# Mutating a minibinder against an Orbilia cyclin domain protein

The target is a cyclin N-terminal domain-containing protein from Orbilia.

Target sequence: MFLVGVLLNVTKTTRAIAMEYYHRLSETERQDFEEFSDIEIFFCLLVIALKYDQDCAPTMGSAIKIFNTYAPMAYEDLELDRMLSLEVTILQALDWDVYYAYQNDDD

Starting binder sequence: DARRLLLEAIASALESAESISDEGSFAGMIRIIKALIVEYKSNLPREEFERRYSKVRDAVSSDDRDEIIRDLRRVLERLRRRAEQ

A model of the two together, with the target as the first chain:
Amino acid sequence: MFLVGVLLNVTKTTRAIAMEYYHRLSETERQDFEEFSDIEIFFCLLVIALKYDQDCAPTMGSAIKIFNTYAPMAYEDLELDRMLSLEVTILQALDWDVYYAYQNDDD
Amino acid sequence: DARRLLLEAIASALESAESISDEGSFAGMIRIIKALIVEYKSNLPREEFERRYSKVRDAVSSDDRDEIIRDLRRVLERLRRRAEQ
Repeated sequence: MFLVGVLLNVTKTTRAIAMEYYHRLSETERQDFEEFSDIEIFFCLLVIALKYDQDCAPTMGSAIKIFNTYAPMAYEDLELDRMLSLEVTILQALDWDVYYAYQNDDD
Repeated sequence: DARRLLLEAIASALESAESISDEGSFAGMIRIIKALIVEYKSNLPREEFERRYSKVRDAVSSDDRDEIIRDLRRVLERLRRRAEQ
């Protein structure tokens, strides 16, 4: 799993954005997500966070290829059509509220 | 079909973008929409579509929100027309 994050250029900030999206999503109806595993949901949030955080974010297809190639064998392969459908579902559940206020040094 | 859902979701998001008053929220939505358009294009047969997303960037280089939305709608309409093939 660590190697997948390095290959996708997941930074500390990217993870923070994905966690914020996960928090926002947890306050919505979960019925649309019952067929998806927590791994599928979080990986999809990471890809959305990458698209928000970075200029050269991977496509879902590229990200899935890296996951399926390098993730530990205990993880099942991700499927592109499922993950694209999940991406749309997540964005609609968030009402496209993907804004992230980057932290200043005044914490 | 997941690809059709993606195009319809982008179209719906663009309609909502006109009413977003917060600059950060608008910029965030546009940033995701651009990335999704690139993703959609990357799954097409590789005739005219290159890795570079310069066409999308060039089409939305304005600071004018109305021009940004108009240009993205033009790109989306072209993609929908190709999807009907």

All structures and binding effects described here were predicted computationally, and none is an experimental result.

## 1. A9N, G24I and G28L

Predicted affinity following A9N, G24I and G28L was far lower than for the starting binder, which remained the current lead. The binder's A9 had rested against target V88, while G24 grazed target Y99 and G28 grazed Y52 and V98. The mutant could not be placed reliably. A polar amide beside valine, or bulk replacing either glycine, may have spoiled the fit.

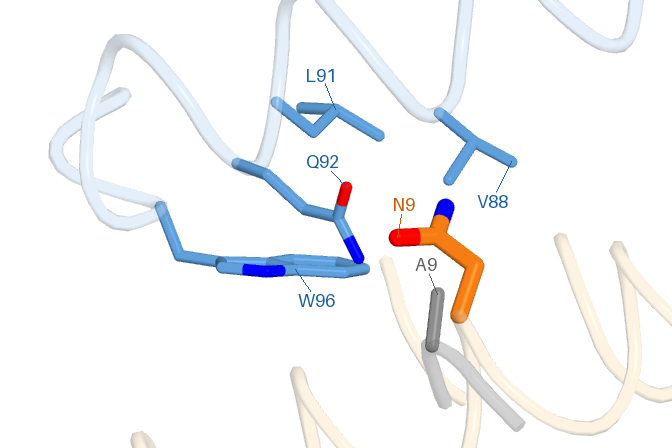
A9N overlaid on the earlier pose near V88, L91, Q92 and W96, with the old side chain gray, the new one orange and target residues blue. In every panel, a dashed line is a polar contact in that particular model; the discussion ignores those that don't recur across predictions.

## 2. L6K, I32E and I33K

When L6K, I32E and I33K went into the binder, computed affinity fell sharply. Its L6 had touched target V88, I33 had brushed W96, and I32 had nestled among K51, Y52, L91, W96 and V98. No dependable bound structure emerged. Burying charges against this largely nonpolar surface would strip them of water, a plausible cost.

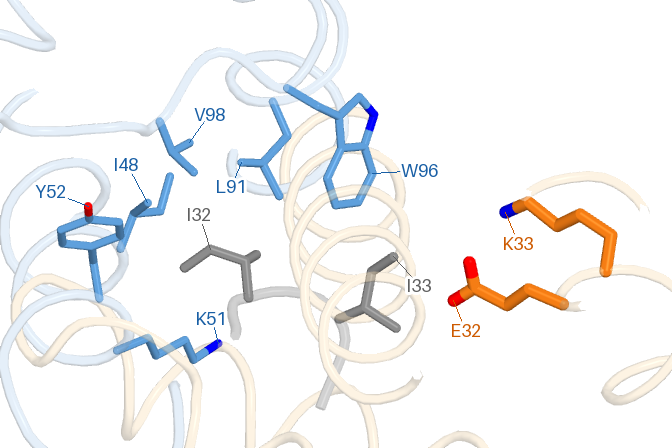
I32E and I33K overlaid on the earlier pose near target Y52, L91, W96 and V98.

## 3. I32V, L36A and E39T

Once I32V, L36A and E39T were introduced, the modelled interaction weakened greatly. All shortened interface side chains on binder helix 2, where I32 had occupied the nonpolar patch and L36 had met target W96. E39 had formed a salt bridge with target K51, hydrogen-bonded to the M60 backbone and lain against T59, M60 and L84. The mutant's position was uncertain, but lost packing and lost charge could both have contributed.

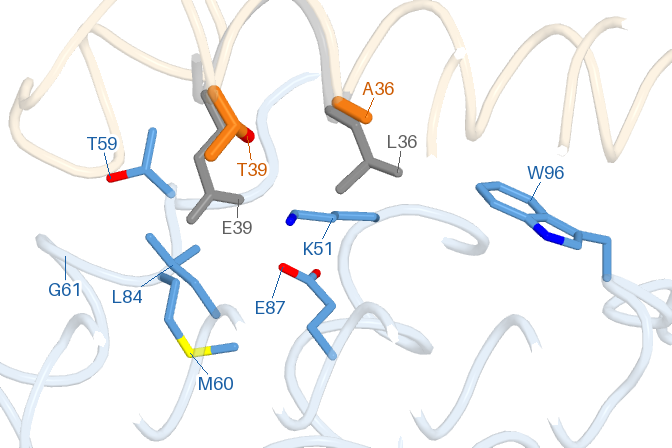
E39T and L36A overlaid on the earlier pose near target K51, M60 and W96.

## 4. L5Q, E39S and S42G

After L5Q, E39S and S42G, the binder was predicted to hold the target far more loosely than the current lead did, and its placement was unclear. Binder L5 had only skimmed target S85 and V88, and S42 had no stable contact. Suspicion therefore fell on E39S, since serine cannot form a salt bridge with target K51, although glycine could also have loosened helix 2.

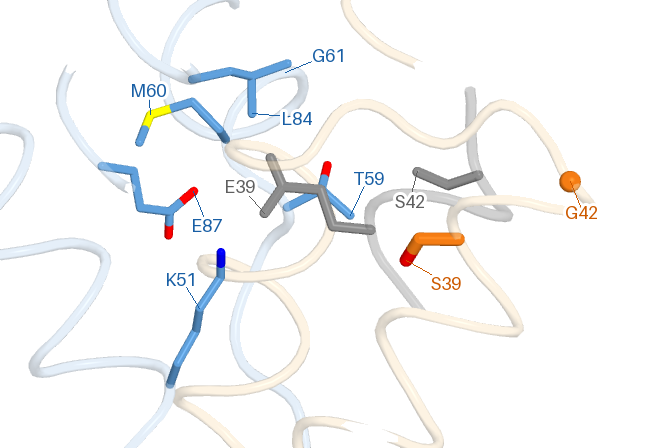
E39S and S42G overlaid on the earlier pose near target K51, T59 and M60.

## 5. A2K, R31E and L36I

For predicted binding, A2K, R31E and L36I together were strongly detrimental. Binder A2 had sat against target D81 and L84, and L36 against W96. R31 had leaned on target Y52, hydrogen-bonded to its backbone and paired with D55. Glutamate there might repel D55, and isoleucine's branching might fit W96 differently, but no trustworthy complex was available to check either idea.

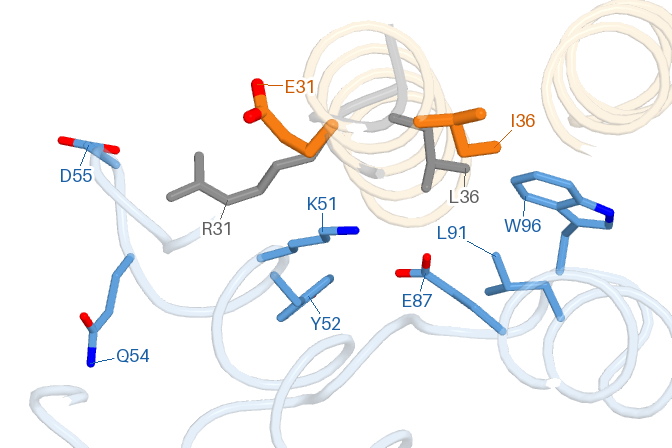
R31E and L36I overlaid on the earlier pose near target Y52, D55 and W96.

## 6. R31Y and Y53N

Computed affinity following R31Y and Y53N was essentially unchanged, so neither was kept. Binder Y31 still lay against target Y52 and replaced the D55 salt bridge with a hydrogen bond, though the bond to the Y52 backbone disappeared. Binder position 53, in helix 3, grazed D55 both before and after. Elsewhere, binder S25 gained a hydrogen bond to target D97, while E39 left L84. A positive charge at position 31 appeared dispensable.

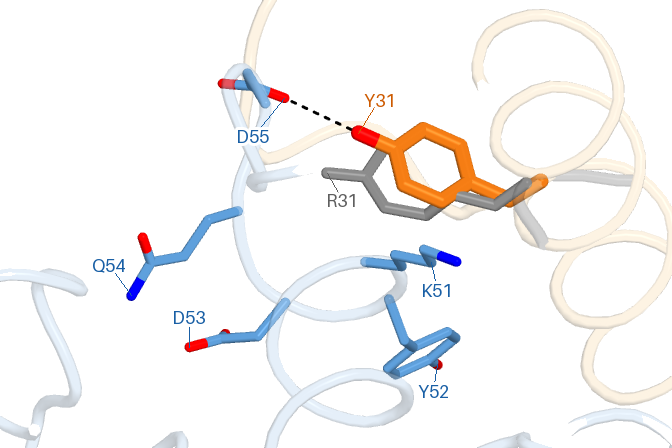
R31Y beside target Y52 and D55.

## 7. I20A, R31K and E39D

With I20A, R31K and E39D in the binder, predicted affinity held about level, and the current lead stayed. Binder position 20, in a loop, had no lasting target contact either way. K31 reproduced arginine's interactions with target Y52 and D55. The shorter D39 lost packing against target M60 and L84 but kept the K51 salt bridge and M60 backbone hydrogen bond, suggesting that the carboxylate mattered more than its reach.

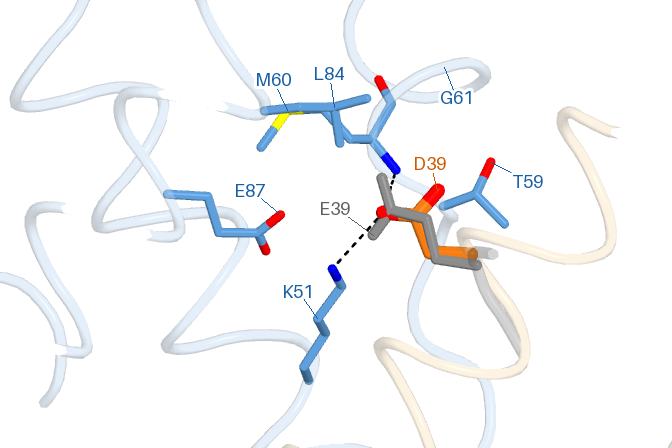
E39D beside target K51, T59, M60 and L84.

## 8. L5Q, E39K and Y53V

Once L5Q, E39K and Y53V were introduced, the computed interaction became much weaker, with no credible binding arrangement. Binder L5 and Y53 had been peripheral, whereas E39K reversed the charge facing target K51. Although lysine might have paired with nearby target E87, the result suggested that this could not replace the acid's interactions. The companion mutations left that inference open.

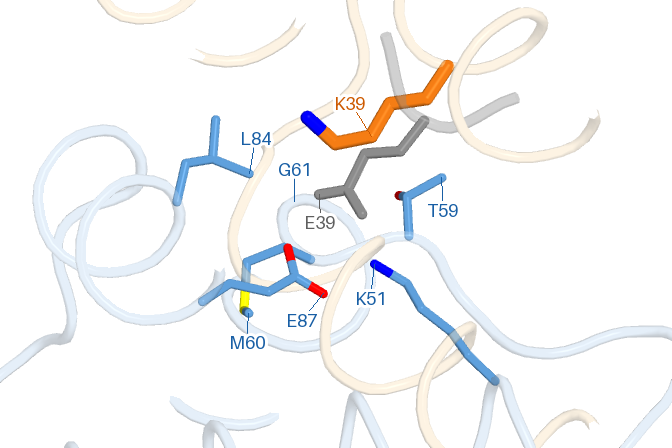
E39K overlaid on the earlier pose near target K51, M60 and E87.

## 9. L5F and A35S

After L5F and A35S, the binder was expected to grip the target much more loosely than the current lead did. L5 had lightly touched target S85 and V88, and A35 had sat against K51. An aromatic ring may have crowded helix 1, or a hydroxyl may have suited lysine's hydrocarbon stem poorly. With no reliable model of the complex, the cause remained unresolved.

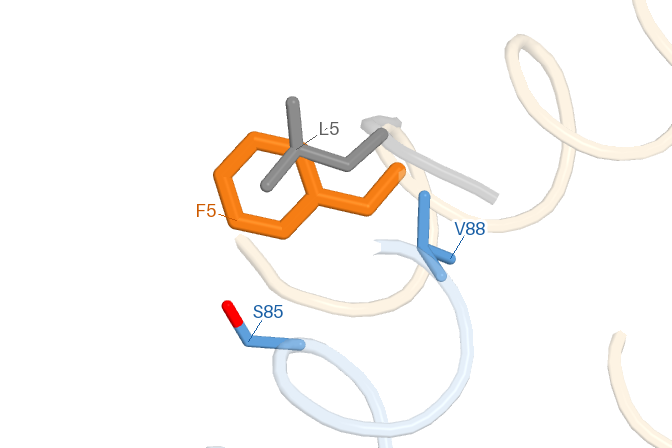
L5F near target S85 and V88.

## 10. A2V and S12E

For modelled binding, A2V and S12E were beneficial, and this mutant became the current lead. Binder V2 kept alanine's contacts with target D81 and L84. S12 had lacked a steady partner, but the longer E12 lay against target Q92 and W96 and hydrogen-bonded to both. That made S12E the likelier contributor, though it was not tested alone.

The interface also shifted. Binder S16 met target W96, S25 met Y99 and L36 met L91, while R31 lost its D55 salt bridge and I32 drew away from L91 and W96.

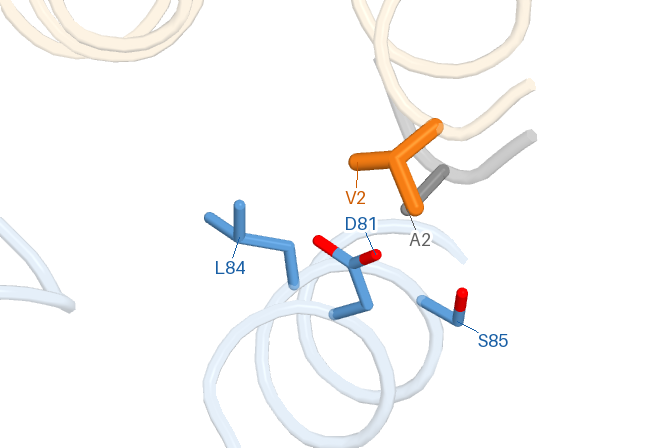
A2V beside target D81, L84 and S85.

## 11. A13G, R31K and K41I

Predicted affinity following A13G, R31K and K41I was far higher, and all were carried forward in the new current lead. Binder G13 only brushed target W96, where alanine had pressed against it. K31 preserved the packing and backbone hydrogen bond with target Y52, and position 41 still had no steady contact.

Elsewhere, binder L5 settled against target V88, M29 reached D97 and S25 hydrogen-bonded to D97. The E12 hydrogen bond to target W96 disappeared, as did the contacts of S25 with Y99 and L36 with L91. Removing a methyl group may have let the helices reseat around W96, but the contacts did not explain so large a gain.

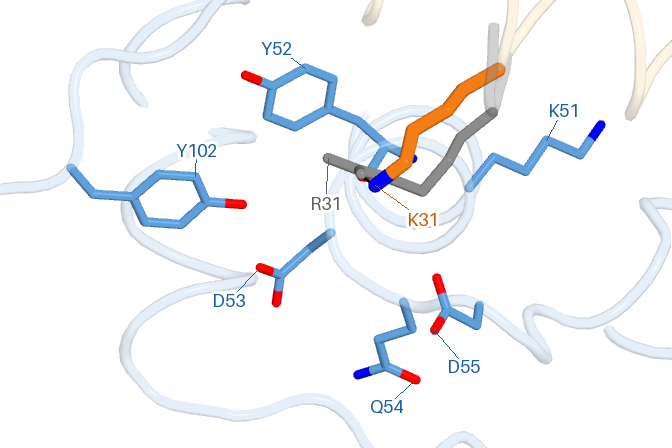
R31K beside target Y52 and D55.

## 12. V2M, A9W and V38L

When V2M, A9W and V38L went into the binder, predicted affinity dropped far below the current lead's. Binder M2 kept target D81 but traded L84 for S85, W9 kept V88 but traded W96 for S85, and L38 lost valine's faint contact with T59. Binder L5 also came away from target S85 and V88. The bulky tryptophan may have displaced helix 1.

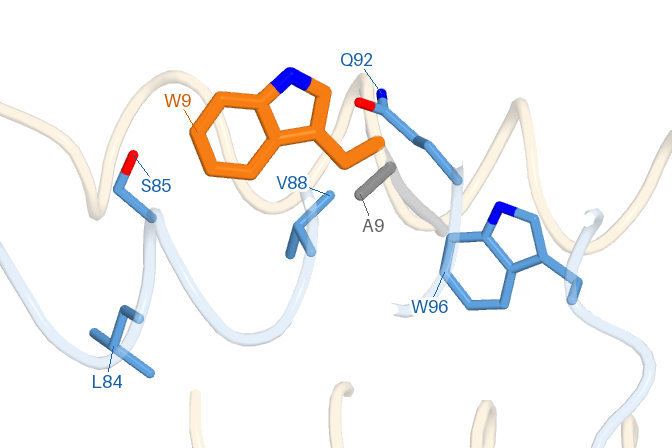
A9W beside target S85, V88 and W96.

## 13. L6V and L36M

Once L6V and L36M were introduced, the modelled interaction persisted at about the same strength, and neither was kept. Binder position 6 skimmed target L84 and V88 before and after. The flexible M36 retained target W96 and added L91, while I32 regained W96. These gains may have been offset along helix 1, where L5 lost target S85, A9 lost W96 and E12 lost packing against Q92.

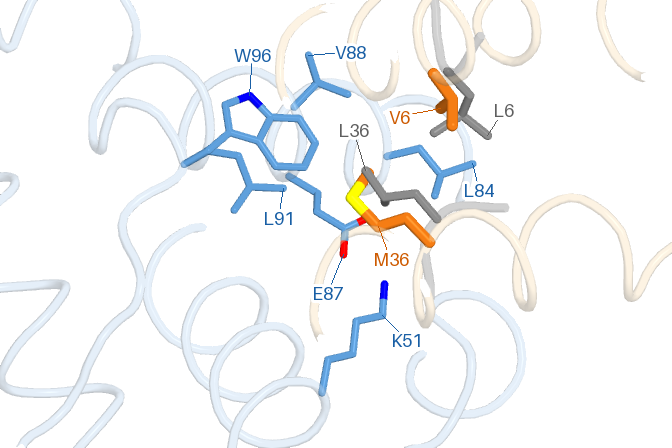
L36M and L6V near target L84, V88, L91 and W96.

## 14. E12V and A35P

After E12V and A35P, the binder was predicted to hold the target more loosely than the current lead did. Binder V12 gave up glutamate's hydrogen bond and packing with target Q92 and merely grazed W96. P35 still touched target K51, but proline lacks the backbone NH that a helix needs. Binder A9 also lost target W96, and S25 and M29 lost D97. Either the missing polar contact or a distorted helix could have been responsible.

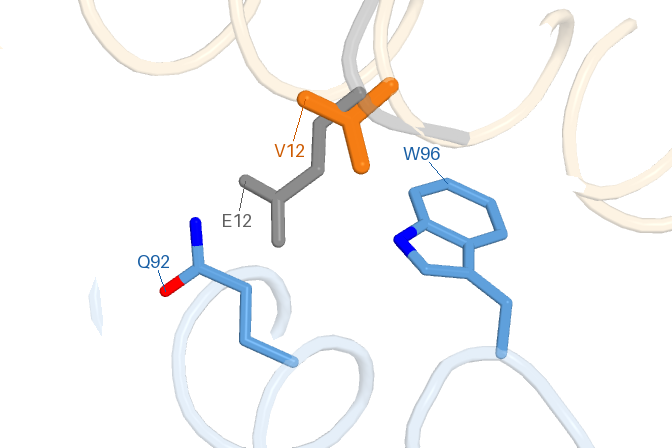
E12V beside target Q92 and W96.

## 15. L5N, M29F and I32S

For computed binding, L5N, M29F and I32S were highly detrimental, leaving the binder's position undetermined. Its L5 had covered target S85 and V88, M29 had lain along W96 and D97, and I32 had sat among K51, Y52, L91 and V98. The smaller polar replacements probably left nonpolar surface uncovered, and a rigid phenylalanine may have fitted less readily than methionine.

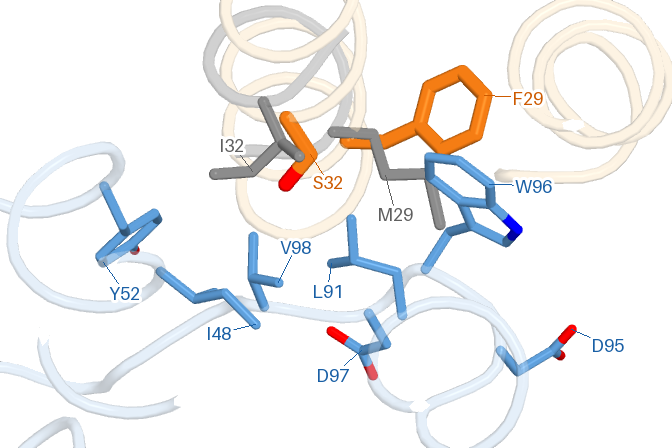
I32S and M29F near target Y52, L91, W96 and V98.

## 16. L5G, A35I and E39D

Predicted affinity following L5G, A35I and E39D was much lower. Binder G5 lost target S85 and scarcely reached V88, while the larger I35 still met K51. D39 kept the K51 salt bridge and M60 backbone bond but lost the G61 backbone bond and packing against M60 and L84. Binder L36 gained target E87, but A9 lost W96, E12 lost packing against Q92 and S25 lost its D97 bond. Since E39D had been tolerated in mutant 7, albeit in another background, lost packing at position 5 or crowding at 35 seemed likelier causes.

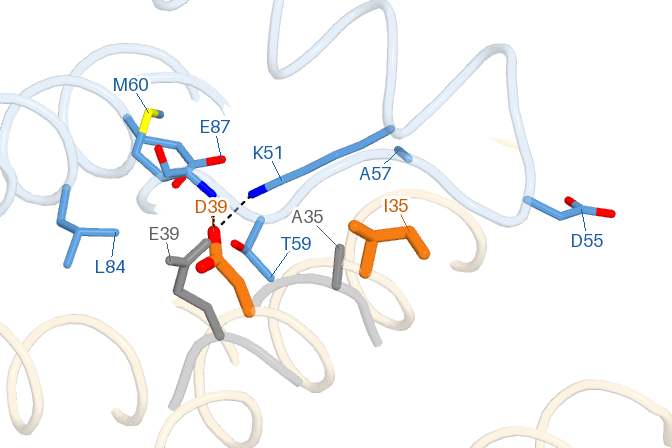
E39D and A35I beside target K51, T59, M60 and L84.

## What the target wants from a binder

Mutant 11 was the best design, carrying A2V, S12E, A13G, R31K and K41I. Its interface was modelled confidently, and its predicted binding was far better than the starting binder's.

Final binder sequence: DVRRLLLEAIAEGLESAESISDEGSFAGMIKIIKALIVEYISNLPREEFERRYSKVRDAVSSDDRDEIIRDLRRVLERLRRRAEQ

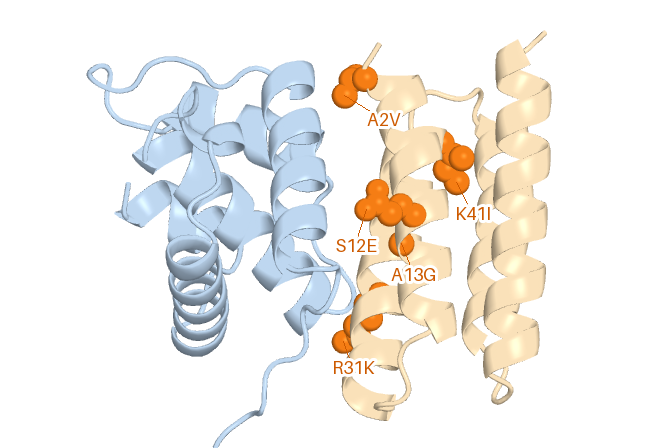
The final complex, with the target pale blue, the binder pale orange and side chains that differ from the start as orange spheres.

The predictions favored nonpolar coverage by both contacting helices. On binder helix 1, V2 met target D81 and L84, L5 met S85 and V88, and a small A9 fitted against V88 and W96. On helix 2, I32 sat among target K51, Y52, L91 and V98, while M29, I33 and L36 joined helix 1's S16 around W96. Methionine was also tolerated at position 36, and the best design had glycine at 13.

Among polar contacts, the predictions favored an acid at binder position 39, facing target K51 and the M60 and G61 backbone, along with E12 bonded to Q92 and S25 to D97. Position 31 accepted arginine, lysine or tyrosine against target Y52, and needed no salt bridge to D55.

The predictions disfavored mutants that removed the acid at binder position 39, shrank or charged I32, enlarged A9, or replaced L5 or A35. Because every mutant combined mutations, these preferences at individual positions remain inferences.